User: The target is a CP4-like integrase from Halomonas sp. BC04, possibly just one domain of it: MPPPKKGGMNGGTTTCFPFGALMSHRQTNKLTATAVRNAKSRVRTFRLADGGGLYLEVTPSGGKYWRLKYRFHGKEKRLAIGVYGSKDGDVSLAQARDERDKANKLLAQGSDPSTVK

The starting design is a 93-residue minibinder: SEEEEDKELLKELKEFRKELIKEGKENGLTAKEYFRRNPKYKEIGGEEFINFMVKIFEILEEAEKVGESDEITIARIFAARDDYKDDLEKANQ

Structure prediction before any mutation:
């Protein structure tokens, strides 16, 4: 990261910005089951990244949804994996990771995971 | 360890934001306003970089208000980083 430049309008932050570390930081399987279970809603929807394109979307109503962000033929796409929970039909962290890994294998083979049922 | 690296990164981001709060206050601005108006940051990565860092500051502010764990905070930051990378791709067509 280049050092901050000085200018007439610049009040001058002398603290080095950690851009390089932020962008180079590797991330995979970062969420824990406890963190997912205890994640609290906010006034706006937000996302928690697990890695490999997998994230948990938390809505203001408290709903938690597993999604996979990926790119296919230059287009950004998002696969809905399912609703987080422990009830029949709900998707656990481990299950969401399995679906991510299946989808990423399809992507590596040139297939769009959204067209495979 | 990855956990120690996450904590160090988060510490550095928090410290950077604290310095911007001080400088913003000296100029009658919030940290976000000060950051947006300072041309040296726009020179680093344009509007996409500005939007990314403002999102980081919002995440840190919210975490402080609710006492959010470092694990959740860093996961939010990495989600914002993924969005920034996508924004760069769109800007390059």
């Amino acid at each position: 990261m280049p050092p901050p430049k000085k200018g007439g309008m610049n009040g001058g932050t002398t603290t080095c910005f950690p851009f390089g570390a932020l962008m180079s930081h590797r991330q995979t399987n970062k969420l824990t089951a406890t963190a997912v279970r205890n994640a609290k809603s906010r006034v706006r929807t937000f996302r928690l990244a697990d890695g490999g394109g997998l994230y948990l979307e938390v809505t203001p109503s408290g709903g938690k949804y597993w999604r996979l962000k990926y790119r296919f033929h230059g287009k950004e796409k998002r696969l809905a994996i399912g609703v987080y929970g422990s009830k029949d039909g709900d998707v656990s962290l481990a299950q969401a990771r399995d679906e991510r890994d299946k989808a990423n294998k399809l992507l590596a083979q040139g297939s769009d995971p959204s067209t495979v049922k | 360890s990855e956990e120690e690296e996450d904590k160090e990164l988060l510490k550095e981001l928090k410290e950077f934001r604290k310095e911007l709060i001080k400088e913003g206050k000296e100029n009658g601005l919030t940290a976000k306003e000060y950051f947006r108006r300072n041309p040296k940051y726009k020179e680093i990565g344009g509007e996409e970089f500005i939007n990314f860092m403002v999102k980081i500051f919002e995440i840190l502010e919210e975490a402080e208000k609710v006492g959010e764990s470092d694990e959740i905070t860093i996961a939010r930051i990495f989600a914002a980083r993924d969005d920034y990378k996508d924004d760069l791709e769109k800007a390059n067509q």

How does it sit on the target?

Advisor: The structures here are computed, and every change in binding is a prediction, not a measurement. The binder's first and fourth helices gather hydrophobic side chains around the target's Phe17, Pro18 and Leu22. Its fifth helix runs along the target strand holding Arg47, Leu48 and Ala49. Acidic binder residues pair with the target's Lys30, Arg42, Arg47 and Lys69.

User: Could changing the binder's glutamate 68 to aspartate give it a tighter hold?

Advisor: Yes, a tighter hold is predicted. This loop residue forms a salt bridge with the target's Arg42 both before and after. The shorter side chain may hold the charge in place with less flexibility, though the contacts alone don't explain the gain. This variant becomes the parent sequence, the best so far and the basis for further substitutions.

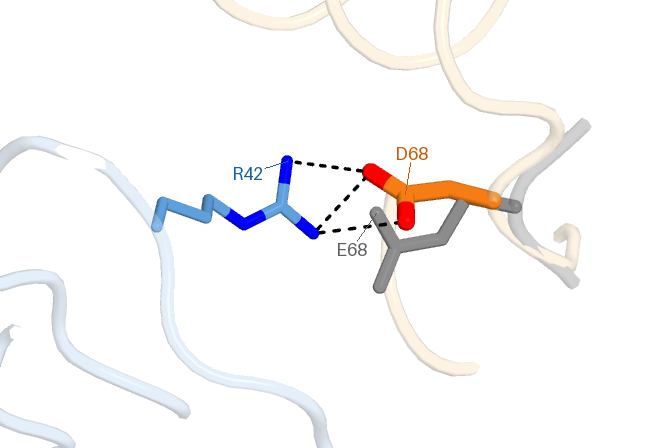
Glutamate 68 to aspartate beside the target's Arg42, with the old side chain gray, the new one orange and target residues blue. Throughout, dashed lines are the polar contacts of just the one model drawn; the text goes by what most predictions agree on, which may be fewer bonds.

User: Would swapping the parent sequence for the isoleucine 44 to methionine variant improve our hit?

Advisor: Yes, it is a predicted improvement, and Met44 is carried forward. Neither residue makes steady contact with the target from this spot in the binder's third helix, so the interface offers no direct explanation.

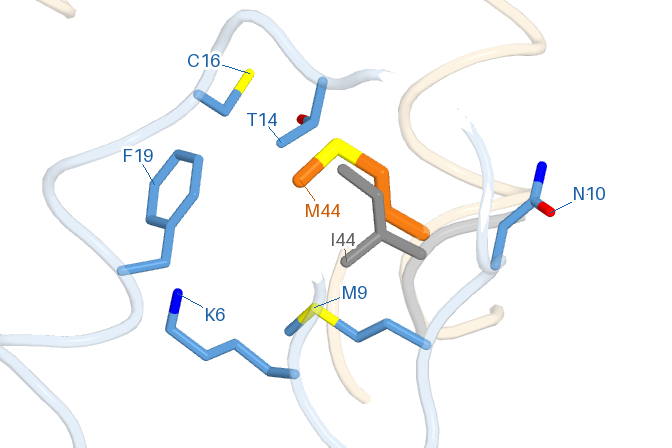
Isoleucine 44 to methionine, with the target's Met9, Cys16 and Phe19 among the residues drawn.

User: Would leucine 9 to phenylalanine, aspartate 86 to glycine and leucine 88 to isoleucine together be a gain or a loss?

Advisor: A large predicted loss, with no reliable placement of the binder. In the parent sequence, Leu9 rests against the target's Ala21 and Leu22, Asp86 pairs with the target's Lys69 and Arg71, and Leu88 has no lasting contact. Glycine removes a charge and tends to destabilize helices, while phenylalanine may crowd its site, but the effects can't be separated.

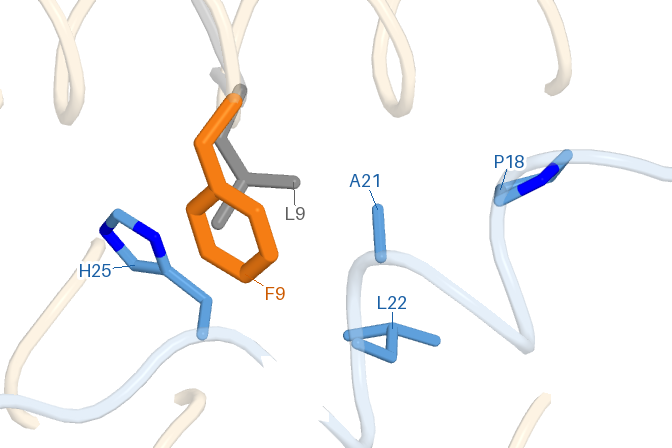
Leucine 9 to phenylalanine, with the target's Pro18, Ala21, Leu22 and His25.

User: If the binder carried alanine 75 to phenylalanine, would binding get stronger?

Advisor: No, it is expected to weaken sharply. Ala75, in the fifth helix, lies against the target's Leu48 and makes a backbone hydrogen bond with the target's Ala49. Phenylalanine keeps both and also reaches the target's Lys30, Leu31 and Ala35. However, the binder's Glu71 loses its bond to the backbone of target Thr32, and the binder's Asp86 loses target Arg71. The ring probably wedges the helix out of position.

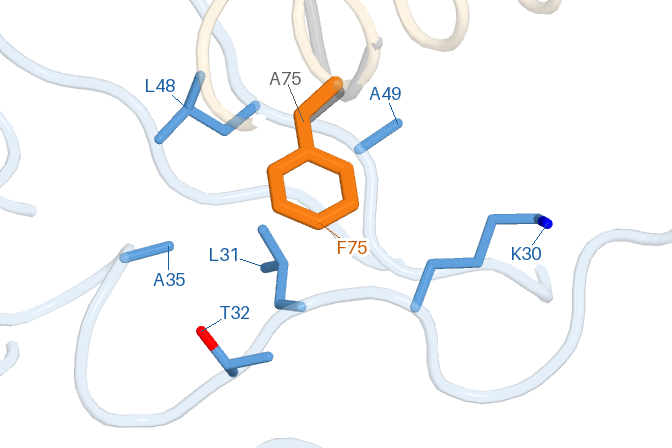
Alanine 75 to phenylalanine, with the target's Lys30, Leu31, Ala35, Leu48 and Ala49.

User: Does a variant with arginine 76 to threonine, aspartate 83 to isoleucine and aspartate 86 to lysine gain or lose affinity?

Advisor: It loses much of its predicted affinity, and its position on the target becomes uncertain. The binder's Arg76 lay over the target's Phe46 and Leu48, while the two aspartates paired with the target's Arg47, Lys69, Arg71 and Arg78. Removing both acids and putting lysine beside that basic patch is a plausible cause, though no substitution is isolated.

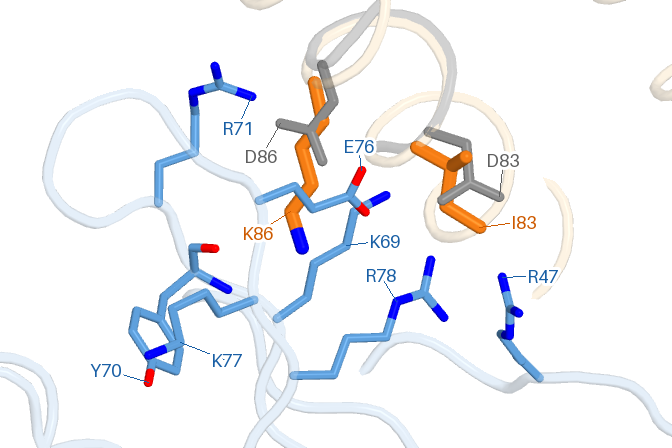
Aspartate 83 to isoleucine and aspartate 86 to lysine, overlaid on the parent sequence's pose near the target's Arg47, Lys69, Arg71 and Arg78.

User: Could methionine 44 to aspartate tighten the hold?

Advisor: No, the modelled hold is looser. Aspartate makes no steady target contact either, but the binder's Asp86 loses its salt bridge to the target's Arg71. Since methionine outperforms both isoleucine and aspartate, its flexible, helix-friendly side chain may help indirectly by supporting the binder's fold.

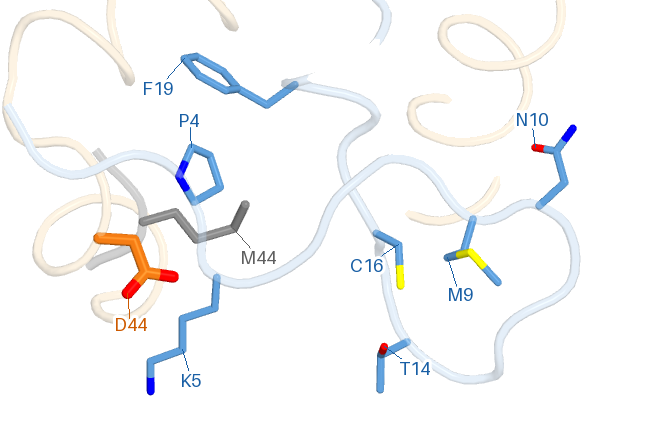
Methionine 44 to aspartate, with target residues including Lys5, Met9 and Phe19.

User: Would leucine 20 to arginine, glycine 45 to tyrosine and lysine 55 to threonine improve our hit?

Advisor: Yes, an improvement is predicted, and all three join the parent sequence. Binder positions 20 and 55 make no regular target contact before or after. Tyr45, in the third helix, reaches the target's Lys5, which glycine did not. The pose also shifts, and the binder's Phe78 meets the target's Leu22. The added contacts may help, but the credit belongs to the set.

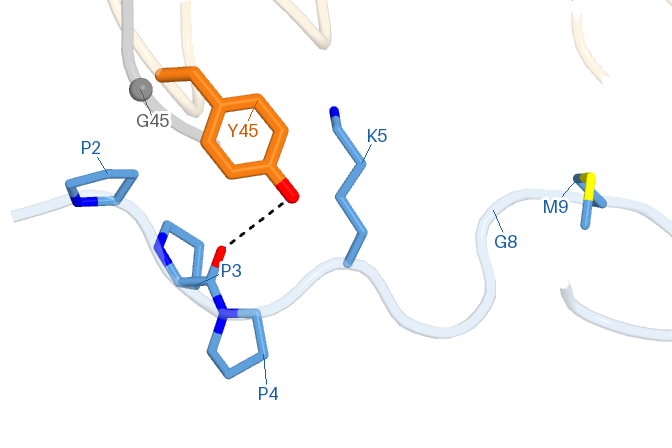
Glycine 45 to tyrosine, with the target's Pro3, Pro4, Lys5 and Met9.

User: Would glutamate 71 to glutamine be a gain or a loss?

Advisor: A large loss in predicted binding. The binder's Glu71, early in the fifth helix, hydrogen-bonds to both the backbone and side chain of the target's Thr32. Glutamine gives these up and bonds to the backbone of target Lys30 instead. The two residues are similar in size, so this site seems to need a carboxylate, whose oxygens both accept hydrogen bonds.

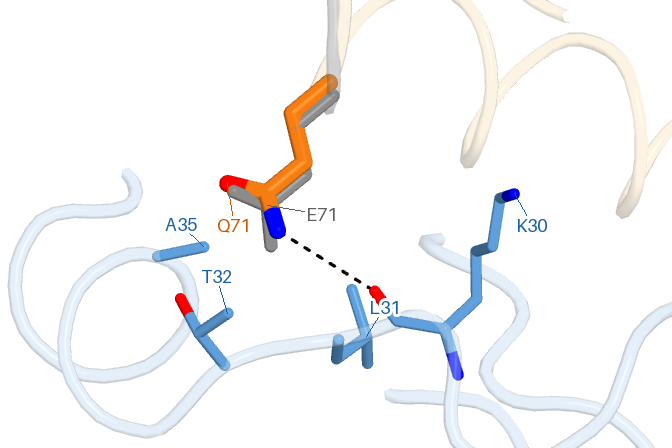
Glutamate 71 to glutamine, with the target's Lys30, Leu31, Thr32 and Ala35.

User: With glutamate 12 to leucine, would binding get stronger?

Advisor: No, predicted binding stays about the same. Either side chain leans on the target's Pro18 from the binder's first helix. New contacts elsewhere, such as binder Ile56 with target Phe17, bring no net benefit, so the parent sequence keeps Glu12.

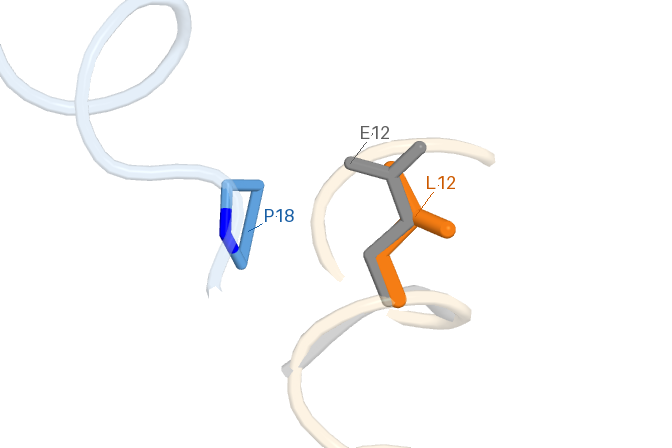
Glutamate 12 to leucine beside the target's Pro18.

User: Does combining leucine 13 to tryptophan, phenylalanine 52 to lysine and glutamate 62 to glutamine gain or lose affinity?

Advisor: Predicted affinity falls steeply, and no dependable pose emerges. The binder's Leu13 and Phe52 covered the target's Phe17, Pro18 and Leu22, and its Glu62 paired with the target's Arg42. The variant puts extra bulk and a charge into a hydrophobic patch while removing a salt bridge. Any of these could be responsible.

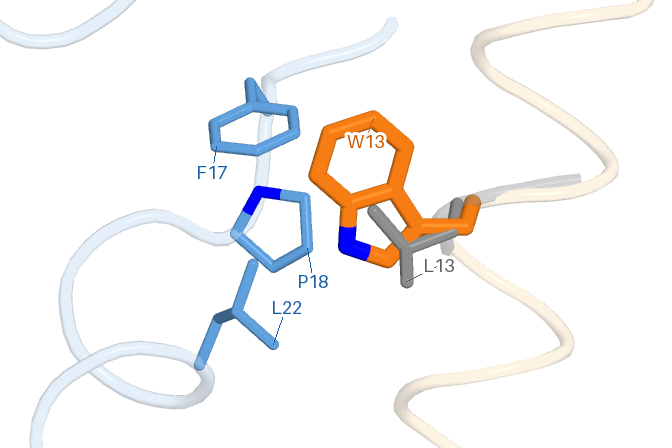
Leucine 13 to tryptophan, superimposed on the parent sequence's pose with the target's Phe17, Pro18 and Leu22.

User: Could phenylalanine 35 to leucine, glutamate 71 to aspartate and tyrosine 84 to isoleucine give a tighter hold?

Advisor: No, a looser hold is expected. Binder position 35 has no steady target contact either way, and Ile84 touches the target's Met23 as tyrosine did. Asp71 keeps its charge but loses the hydrogen bonds to the target's Thr32, presumably because it is too short. That is the clearest suspect, though the other substitutions may contribute.

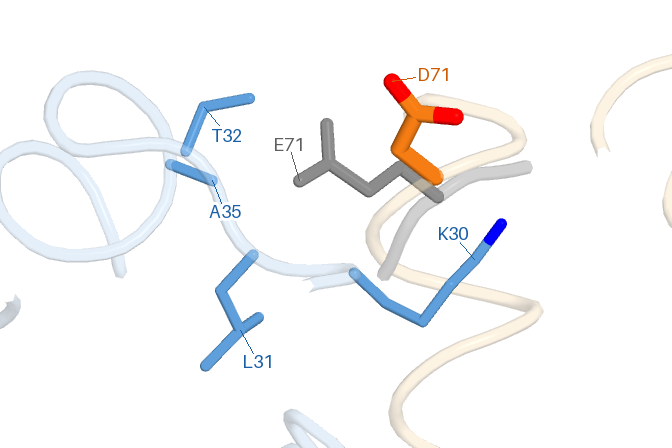
Glutamate 71 to aspartate, with the target's Lys30, Leu31, Thr32 and Ala35.

User: Would the glutamate 89 to tyrosine variant improve on the parent sequence?

Advisor: No, it is predicted to be a lateral change and is not kept. Near the end of the fifth helix, Glu89 forms a salt bridge with the target's Arg71. Tyrosine gives up the charge pairing but still lies against that arginine, so either the bridge matters little or the ring compensates.

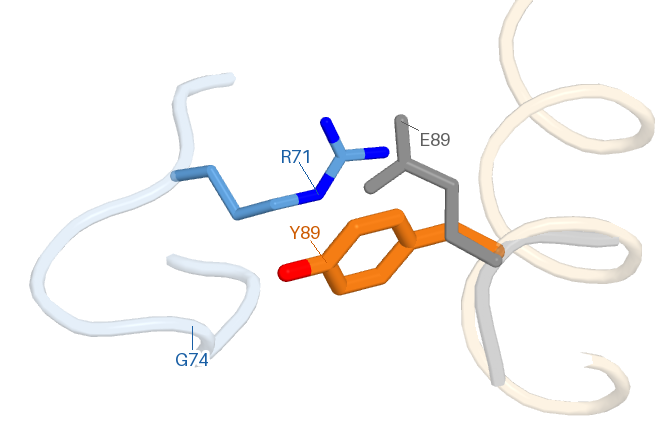
Glutamate 89 to tyrosine, with the target's Arg71 and Gly74.

User: Are glutamate 71 to aspartate, aspartate 83 to asparagine and glutamate 89 to phenylalanine together a gain or a loss?

Advisor: A large computed loss. The binder's Asp71 only grazes the target's Thr32. Asn83 trades salt bridges with the target's Arg47, Lys69 and Arg78 for a hydrogen bond to Arg47. Phe89 loses the bridge to target Arg71 but touches it and target Gly74. Since tyrosine is tolerated at 89, positions 71 and 83 are the likelier causes.

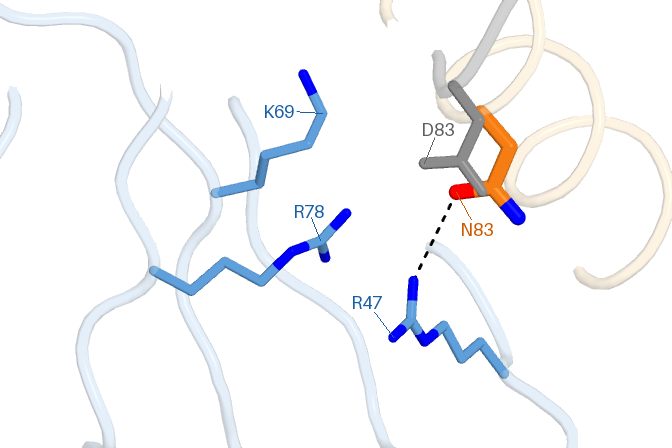
Aspartate 83 to asparagine, with the target's Arg47, Lys69 and Arg78.

User: If the binder carried aspartate 68 to asparagine, would binding strengthen?

Advisor: No, it is predicted to weaken greatly, leaving no trustworthy pose. Asparagine is close to aspartate in shape but cannot form the salt bridge with the target's Arg42. Glutamate also made that bridge, which suggests that charge is the main requirement and length a refinement.

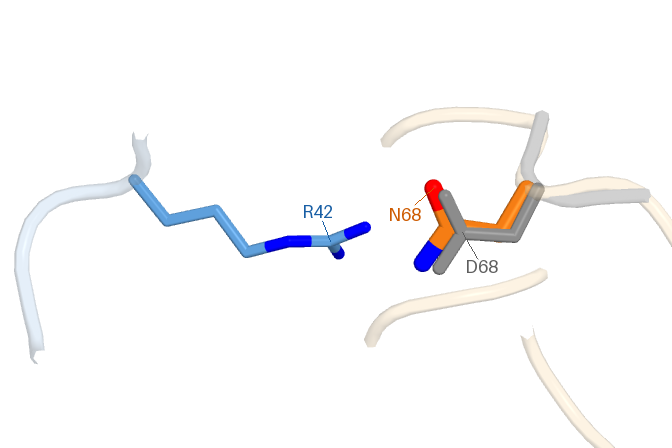
Aspartate 68 to asparagine, placed on the parent sequence's pose beside the target's Arg42.

User: Does the alanine 75 to leucine variant gain or lose affinity?

Advisor: It loses heavily in predicted affinity. Leucine still touches the target's Leu48 and adds its Lys30 and Leu31, but the backbone bond to target Ala49 disappears. So do the links from binder Glu71 to the target's Thr32 backbone and from binder Asp6 to target Lys30. As with phenylalanine, the extra bulk seems to prevent a close approach.

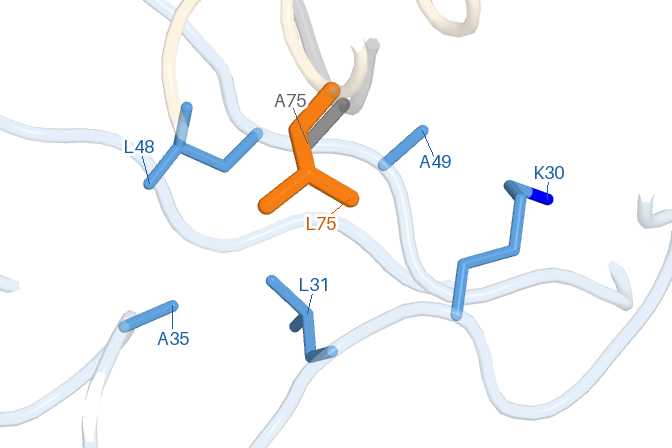
Alanine 75 to leucine, with the target's Lys30, Leu31, Leu48 and Ala49.

User: Could phenylalanine 78 to leucine tighten the hold?

Advisor: No, the predicted hold stays similar, and Phe78 remains. From the fifth helix, phenylalanine touches the target's Leu22, whereas leucine touches the target's His25. An aromatic ring appears unnecessary here.

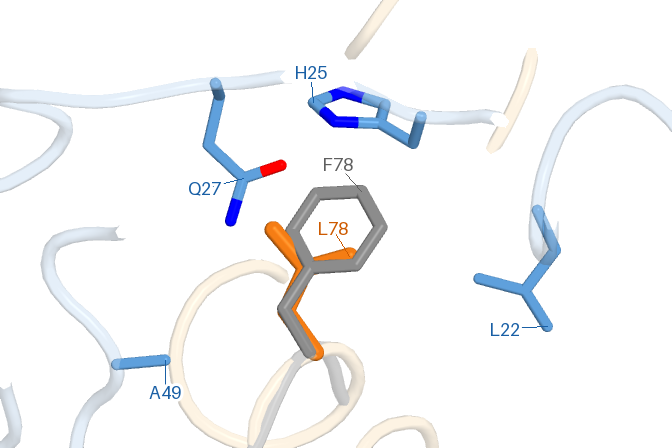
Phenylalanine 78 to leucine, with the target's Leu22, His25, Gln27 and Ala49.

User: Would glutamate 12 to arginine improve our hit?

Advisor: No, the predicted change is lateral, so the parent sequence stands. Arginine rests on the target's Pro18 just as glutamate and leucine do. That contact probably relies on the side chain's carbon atoms, whatever the charge at its tip.

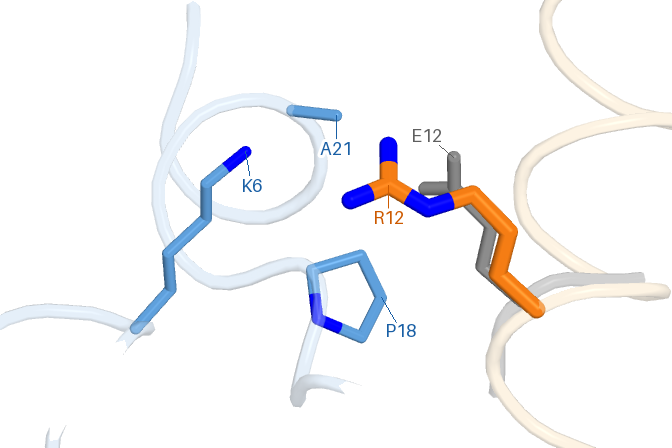
Glutamate 12 to arginine, with the target's Lys6, Pro18 and Ala21.

User: Would leucine 9 to threonine, glutamate 12 to lysine and alanine 79 to threonine be a gain or a loss?

Advisor: A large predicted loss. The binder's Thr9 keeps target Pro18 but loses target Leu22, while Lys12 still touches Pro18. Thr79 retains alanine's contact with target Arg47 and adds a hydrogen bond to the backbone of target Ala49, yet binder Asp83 loses target Arg78. Position 12 has been tolerant, so suspicion falls on the threonines, which may thin the hydrophobic cover at 9 or crowd the strand at 79.

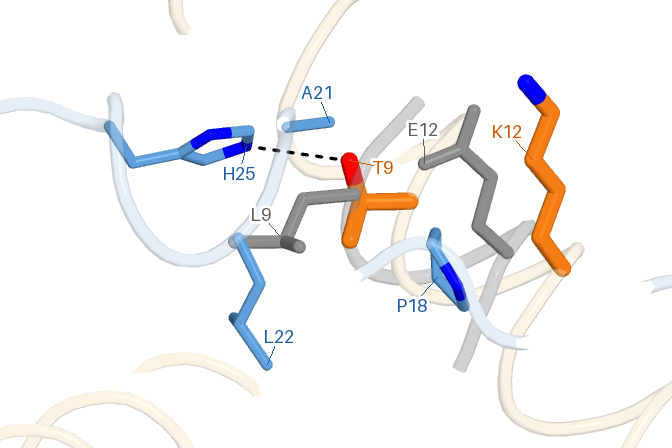
Leucine 9 to threonine and glutamate 12 to lysine, with the target's Pro18, Ala21, Leu22 and His25.

User: Which design comes out best overall?

Advisor: The current parent sequence, carrying Arg20, Met44, Tyr45, Thr55 and Asp68: SEEEEDKELLKELKEFRKERIKEGKENGLTAKEYFRRNPKYKEMYGEEFINFMVTIFEILEEAEKVGDSDEITIARIFAARDDYKDDLEKANQ

It is predicted to bind far better than the starting design, and its interface is modelled with confidence.

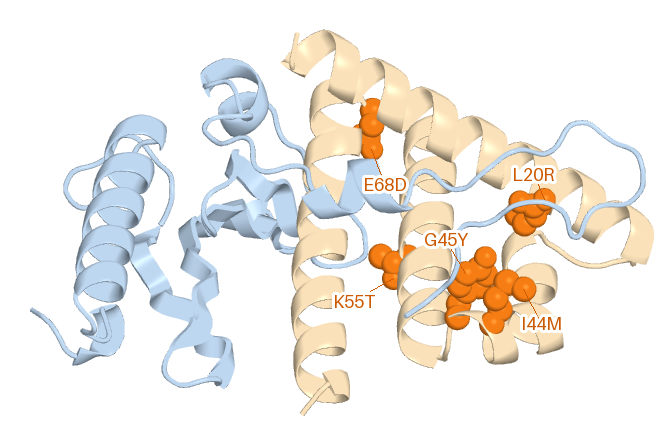
The whole final complex, with the target pale blue, the binder pale orange and side chains that differ from the start as orange spheres.

User: What does this target want from a binder?

Advisor: The predictions favor well-placed acids and a close fit along the fifth helix. Single substitutions give the clearest guidance: aspartate at binder position 68 for the target's Arg42, glutamate at 71 for the target's Thr32, and a small alanine at 75 against the target's Leu48 and Ala49. Methionine is preferred at 44, apparently for indirect reasons.

Combined substitutions give less certain support for keeping the binder's Asp83 and Asp86 against the target's Arg47, Lys69, Arg71 and Arg78, and its hydrophobic Leu9, Leu13 and Phe52 over the target's Phe17, Pro18 and Leu22. Tyr45 is favored as part of a set with Arg20 and Thr55. Binder positions 12, 78 and 89 tolerate the replacements tried singly.

The predictions argue against neutralizing the acids at 68 or 71, putting aspartate at 44 and enlarging 75. Extra contacts are not expected to help when they come at the cost of the existing hydrogen bonds and salt bridges.